The starting design was a 65-residue helical minibinder set against the endoribonuclease YbeY from Alphaproteobacteria. All structures and binding effects described here were predicted, and none was measured.

Target sequence: MSATIDIDIQDRLWLAQLRTARAICRRAAQAALHEAPRRPKTAAVLVIALAGDAAVRALNRDFRHKDKPTNVLSFPADARATLPGQPRFLGDIVLARQTVAREARAQRKRFADHLTHLVVHGTLHLLDYDHEVEAQAQRMEALEVRILAGLGVADPYA

Starting binder sequence: MDLSFEEFIELNKKILELIRKSKKDSKEYKKLVKEFKKLYEYAKKYEPFPNKLQFEMNLEYFLKQ

Predicted starting complex, target first:
């Protein structure tokens, strides 16, 4: 399975706050794509946008109709929009730097570990995993914990 | 931007479906590819917009044909 993880630095302060942010995002997304049962069987592409709170809130408002802050948004692509001979575009994951940093401090987590968790979480959403119903949430969270353990990240739900 | 993400994706899907139904290199096909390009150029001015990379990949595919 070949996957291209395109990192779009929209908020330059991401790299000032975490020099290895690109590598962390690639490693997290690749691990999720490797371990997930719903992983694509063909070459795939996804985008991770390292953004700020204002941009994420605007996207949440304009494209999700929820005018409130959030740490991460996932925008899955329609599989039917993939054309013959093209890699499957999975979608976009957009992260809000200030919120992610604030959450890491509040939860006494390393910024890198919290970022890793949110990228795994967002990647699973692009693969149509969901946590709106308790049974679905338990399955998604169990998969997240297993993936994170392989990355050396402690269980975020403990 | 006047379109929600869902409306934008639906419009993109409709144009792609019409392209698939048209005969390649026909008048209709060429007209639909132009409409798809207009949709991309419209969305491009609102950077970033969701799924931009897929639009670019699809446009490149149509222009290489």
């Amino acid at each position: 399975m070949s996957a291209t993880i395109d990192i779009d630095i929209q908020d330059r302060l991401w790299l000032a706050q975490l020099r290895t942010a690109r590598a962390i995002c690639r490693r997290a997304a690749q691990a999720a794509l490797h371990e997930a049962p719903r992983r694509p069987k063909t070459a795939a592409v996804l985008v991770i946008a390292l953004a700020g709170d204002a941009a994420v809130r605007a996207l949440n408002r304009d494209f999700r109709h929820k005018d409130k802050p959030t740490n991460v948004l996932s925008f899955p692509a329609d599989a039917r929009a993939t054309l013959p001979g093209q890699p499957r575009f999975l979608g976009d994951i957009v992260l809000a730097r200030q919120t992610v940093a604030r959450e890491a401090r509040a939860q006494r987590k390393r910024f890198a570990d919290h970022l890793t968790h949110l990228v795994v979480h967002g990647t699973l959403h692009l693969l149509d995993y969901d946590h709106e119903v308790e049974a679905q949430a338990q399955r998604m969270e169990a998969l997240e914990v297993r993936i994170l353990a392989g990355l050396g990240v402690a269980d975020p739900y403990a | 931007m006047d379109l929600s993400f869902e409306e934008f994706i639906e419009l993109n899907k409709k144009i792609l479906e019409l392209i698939r139904k048209s005969k390649k290199d026909s008048k209709e096909y060429k007209k639909l590819v132009k409409e798809f390009k207009k949709l991309y150029e419209y969305a491009k001015k609102y950077e970033p917009f969701p799924n931009k990379l897929q639009f670019e990949m699809n446009l490149e595919y149509f222009l290489k044909q």

In the binder's first helix, Phe5 lay against target Phe63 and Phe75, while Lys13, Leu16 and Arg20 faced target Arg80 and Ala81. A binder loop placed Pro48 against target Gln10, Pro50 on a hydrophobic patch and Asn51 beside target Asp92. The third helix, from Leu53 to Phe62, ran along the target segment from Ala81 to Phe89.

The first mutant, P50N, made predicted binding much weaker. Binder Pro50 had nestled against target Leu59, Phe63 and Phe75, and with asparagine there the binder could not be placed reliably. A polar amide was probably a poor substitute for a ring that both covered this patch and stiffened the loop.

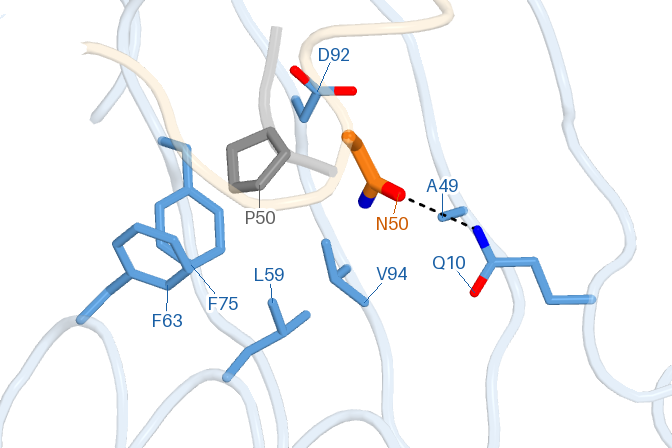
P50N near target Leu59, Phe63 and Phe75, with the old side chain in gray, the new one in orange and target residues in blue. In every panel, a dashed line is a polar contact in that particular model; the text counts only contacts that most of the models share.

With K13I+P48D, binding was expected to increase relative to the starting design. Binder Lys13 had held its positive charge near target Arg80, whereas Ile13 packed against Asp78, Arg80 and Ala81, and binder Glu17 gained a salt bridge to that arginine. In the binder loop, Asp48 kept the contact with target Gln10 and added a hydrogen bond to it, although it lay near the like-charged target Asp8. This mutant did not separate the two edits, and both were carried forward.

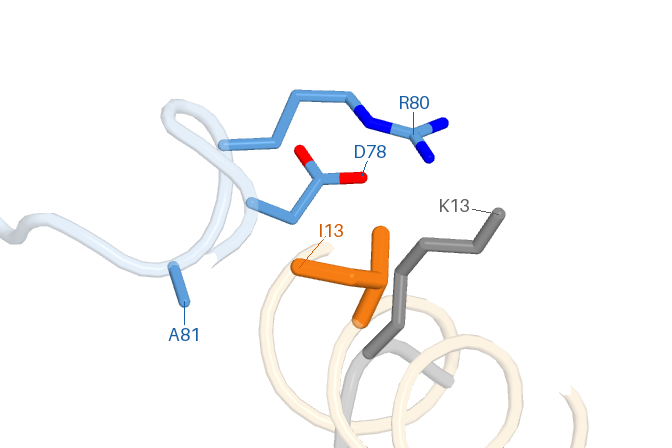
K13I beside target Asp78, Arg80 and Ala81.

Next came E10F+L16K, for which computed affinity was sharply lowered relative to the best design so far. In the first helix, Glu10 had formed a salt bridge with target Arg80, and Leu16 had rested on target Ala81. The mutant had no dependable binding arrangement. Losing the ion pair, putting a charge at a nonpolar contact, or both could have been responsible.

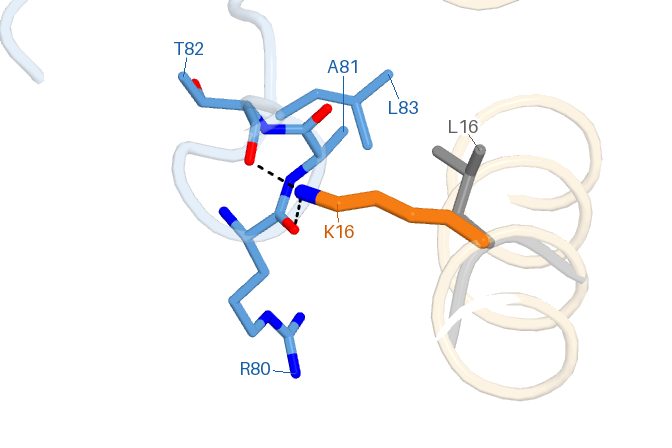
L16K beside target Arg80, Ala81, Thr82 and Leu83.

Modeling suggested that, upon D2K, the binder retained about the same affinity. Near the binder's N terminus, aspartate and lysine alike only grazed target His65, so the charge reversal had little direct contact to alter. The edit was not kept.

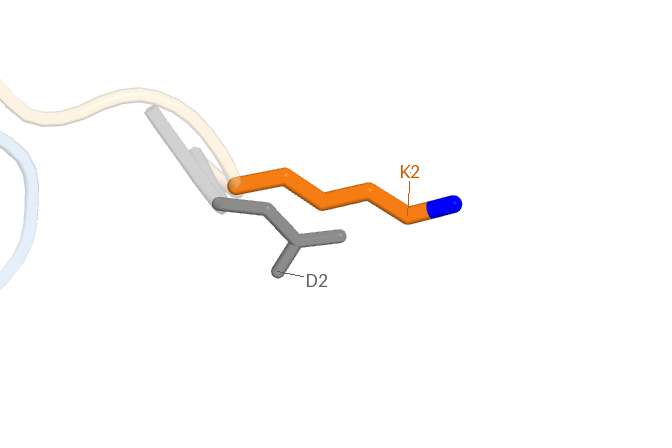
D2K, with no target residue close enough to be drawn.

Y61H+F62L made predicted binding essentially no different. In the third helix, His61 kept the tyrosine's contact with target Leu83 and also touched and hydrogen-bonded to target Gln86, while Leu62 still met Leu83. Elsewhere, binder Leu16 reached target Leu83, but binder Phe5 left target Pro76. The smaller side chains appeared adequate to cover this target loop, although neither was adopted.

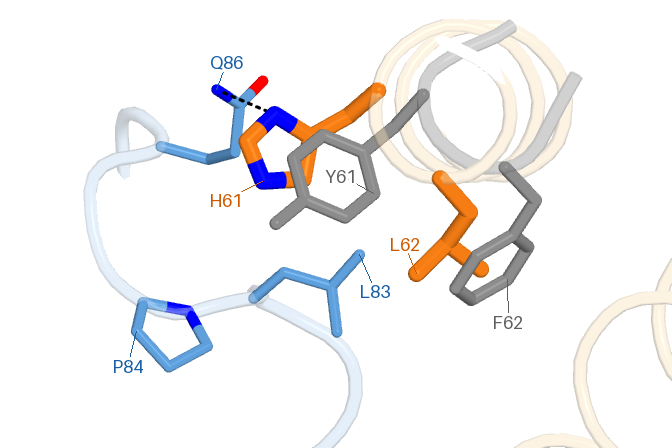
Y61H+F62L beside target Leu83, Pro84 and Gln86.

For the N51F mutant, binding was expected to stay level with the best design so far. The side chain of binder Asn51 had hydrogen-bonded to target Asp92 and the backbone of target Phe75. Phenylalanine gave up those bonds, kept the main-chain bond to Asp92, and lay against target Phe75, Pro76, Ala77 and Gly91. Added packing plausibly offset the lost polar contacts. Asn51 was retained.

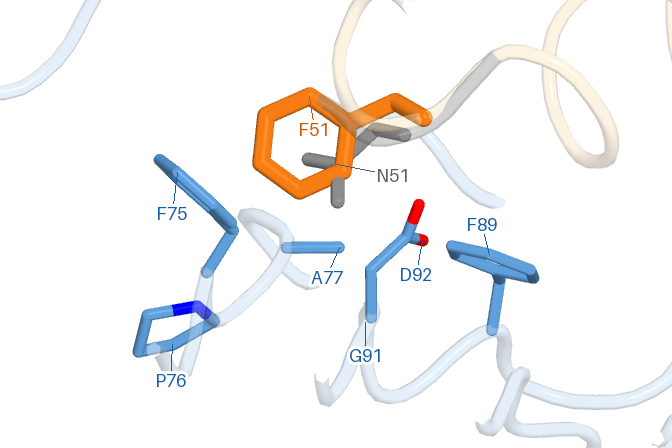
N51F among target Phe75, Pro76, Ala77, Phe89, Gly91 and Asp92.

The next edit was E17K, and modeled affinity was raised. On the first helix, it replaced a salt bridge to target Arg80 with a nearby like charge, so the local chemistry did not explain the gain. New contacts appeared elsewhere: a backbone hydrogen bond from binder Met1 to target His65, a salt bridge from binder Glu6 to target Arg64, and packing of binder Pro50 on target Leu59. The binder may have settled differently as a whole. E17K was carried forward.

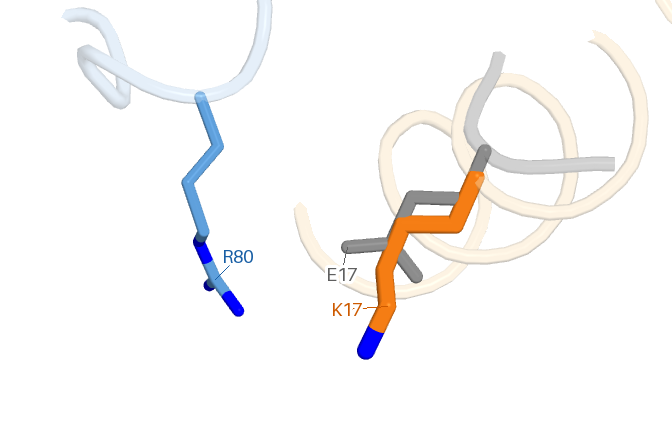
E17K beside target Arg80.

Upon L53H, modeling indicated that the binder lost affinity. Histidine at this third-helix position touched the same target residues as leucine, Val47 and Phe89, but its polar ring probably suited those hydrophobic partners less well. Binder Met1 also lost its contacts with target Phe63 and His65. Leu53 stayed.

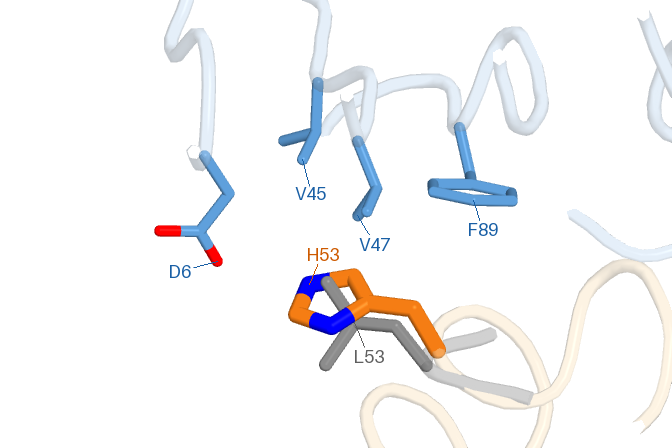
L53H near target Asp6, Val45, Val47 and Phe89.

D2K, now applied to the design carrying Lys17, made predicted binding weaker. Both side chains again only brushed target His65, and the contacts offered no explanation. An edit that had been neutral in one background was thus unfavorable in another, and it was set aside.

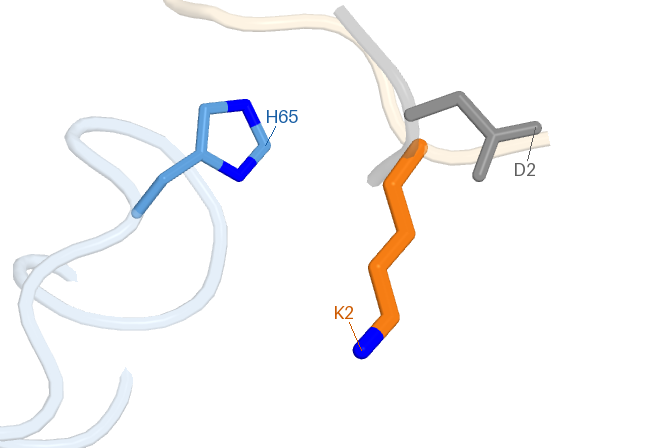
D2K near target His65.

With the reversion I13K, binding was expected to fall far below that of the best design so far. The isoleucine's packing against target Asp78, Arg80 and Ala81 disappeared, and a positive charge again stood near Arg80. Binder Met1 and Phe5 also lost backbone hydrogen bonds to the target. This single edit supported a substantial role for Ile13, most likely through its nonpolar packing.

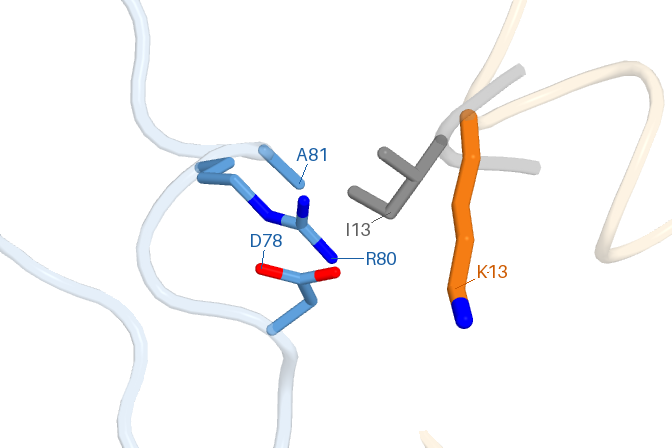
I13K beside target Asp78, Arg80 and Ala81.

In the F5Y+N51E mutant, computed affinity was lowered. Binder Tyr5 still met target Phe63 and Phe75, but lost the backbone hydrogen bond with Phe63 and the contact with target Pro76. Binder Glu51 lacked the asparagine's side-chain hydrogen bonds and brought a negative charge toward target Asp92. Either edit could have caused the loss, and neither was kept.

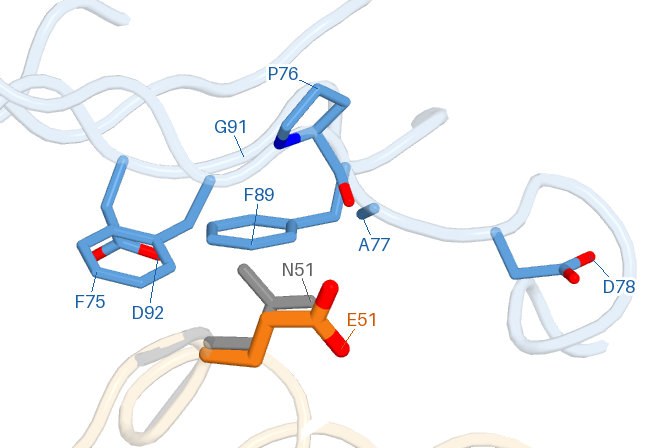
N51E among target Phe75, Ala77, Phe89 and Asp92.

Modeling suggested that, upon I13L+Y46K, the binder lost a great deal of affinity. Leu13 reached the same target residues as isoleucine. In the binder loop, Tyr46 had leaned on target Asp62 and Phe63, whereas Lys46 touched only Phe63, and binder Met1 lost its hold on target Phe63 and His65. Removal of the aromatic ring was a plausible cause, but an effect of leucine's different shape could not be excluded. Both edits were dropped.

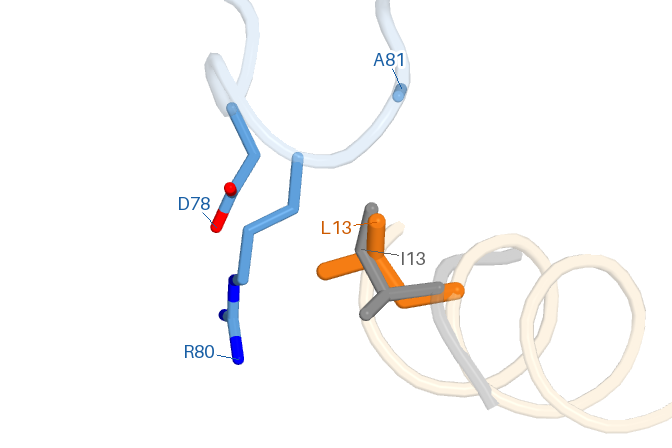
I13L beside target Asp78, Arg80 and Ala81.

Y61W made predicted binding stronger. Binder Tyr61 had rested on target Leu83 and Gln86. Tryptophan kept both contacts, extended to target Pro84 and hydrogen-bonded to its backbone, while binder Met57 gained packing and a backbone hydrogen bond with target Gln86. The indole, with its broad face and NH donor, probably matched this target loop better. The edit was carried forward.

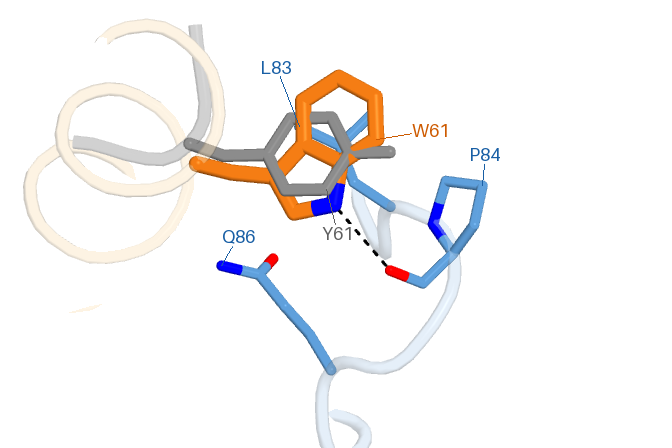
Y61W beside target Leu83, Pro84 and Gln86.

Once F8L was introduced, binding was expected to remain about level with the best design so far. Either residue at this first-helix position made only glancing contact with target Phe63. Binder Met1 lost its contacts with target Phe63 and His65 at no evident cost, which cautioned against blaming those contacts for losses in other mutants. Phe8 was retained.

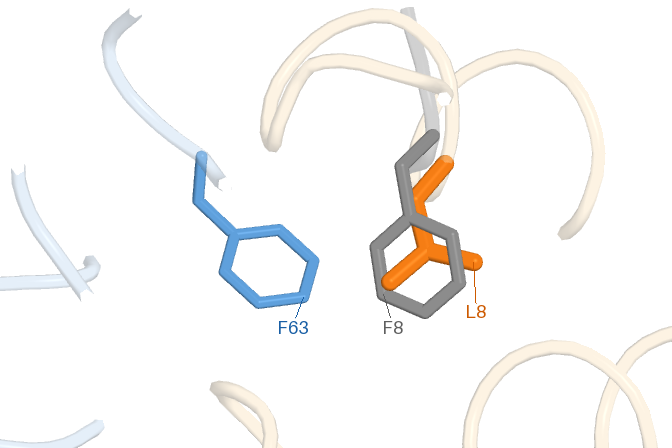
F8L near target Phe63.

F62M followed, and modeled affinity was greatly lowered. Binder Phe62 had packed against target Leu83, whereas methionine found no lasting contact, although binder Leu16 and Arg20 now reached Leu83. Leucine at position 62 had kept that contact and been tolerated alongside Y61H, so steady hydrophobic packing seemed to matter more than aromaticity. The edit was discarded.

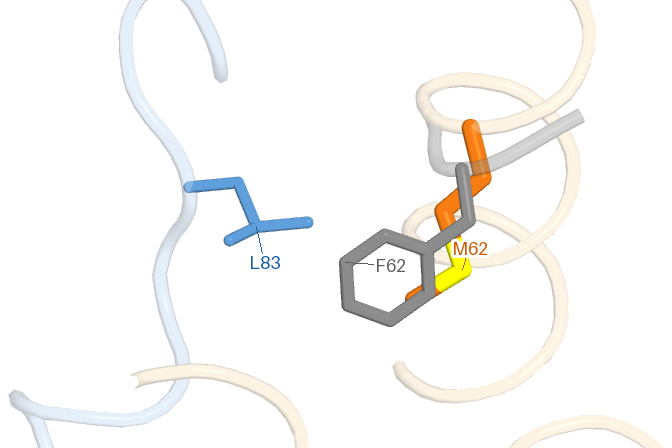
F62M beside target Leu83.

Upon D48N, the binder was predicted to lose much of its affinity. Asn48 in the binder loop kept the hydrogen bond to target Gln10, but packed on target Leu59 instead of Gln10, and binder Met1 and Phe5 lost backbone hydrogen bonds to the target. Removing a like charge near target Asp8 would ordinarily help, so the local contacts did not readily explain so large a loss. Asp48 stayed.

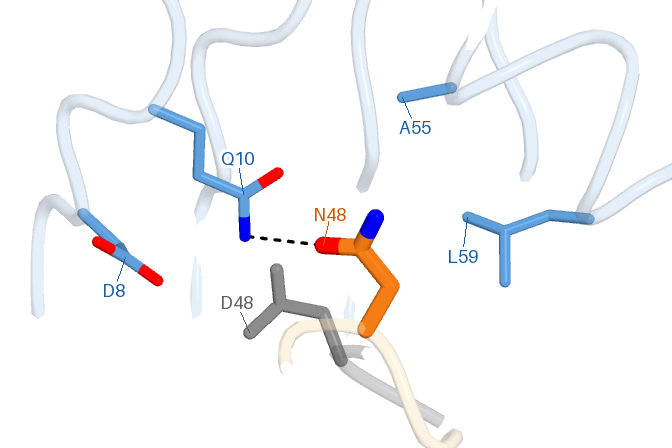
D48N near target Asp8, Gln10, Ala55 and Leu59.

The best design overall was K13I+E17K+P48D+Y61W. It was predicted to bind far more strongly than the starting design, and its interface was modeled with confidence.

Final binder sequence: MDLSFEEFIELNIKILKLIRKSKKDSKEYKKLVKEFKKLYEYAKKYEDFPNKLQFEMNLEWFLKQ

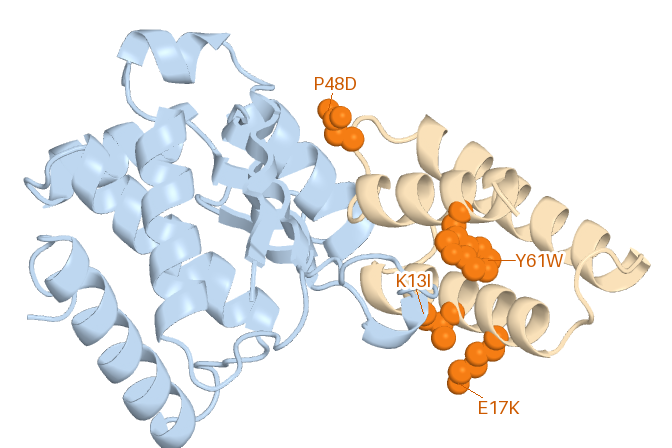
The final complex, with the target in pale blue, the binder in pale orange and the side chains of K13I+E17K+P48D+Y61W as orange spheres.

Taken together, the predictions favored a binder that brought nonpolar side chains to two regions of YbeY. Around target Leu59, Phe63 and Phe75, they favored proline at binder position 50, supported by Phe5 and Tyr46, although these two aromatic residues were changed only in paired edits. Along the target segment from Asp78 to Phe89, they favored binder Ile13 against Arg80 and Ala81, binder Leu53 against Phe89 and nearby Val47, and binder Trp61 and Phe62 around Leu83, with the tryptophan also bonding to the target backbone.

Among the binder's polar positions, the predictions preferred aspartate to asparagine at 48 and lysine to glutamate at 17, both contrary to simple charge pairing. Position 51 accepted either hydrogen-bonding asparagine or well-packed phenylalanine, and position 8 accepted leucine. The changes to avoid, by these predictions, were polar or charged replacements at binder positions 13, 50 and 53, methionine at 62, lysine at 2 once Lys17 was present, and the pairs E10F+L16K, F5Y+N51E and I13L+Y46K.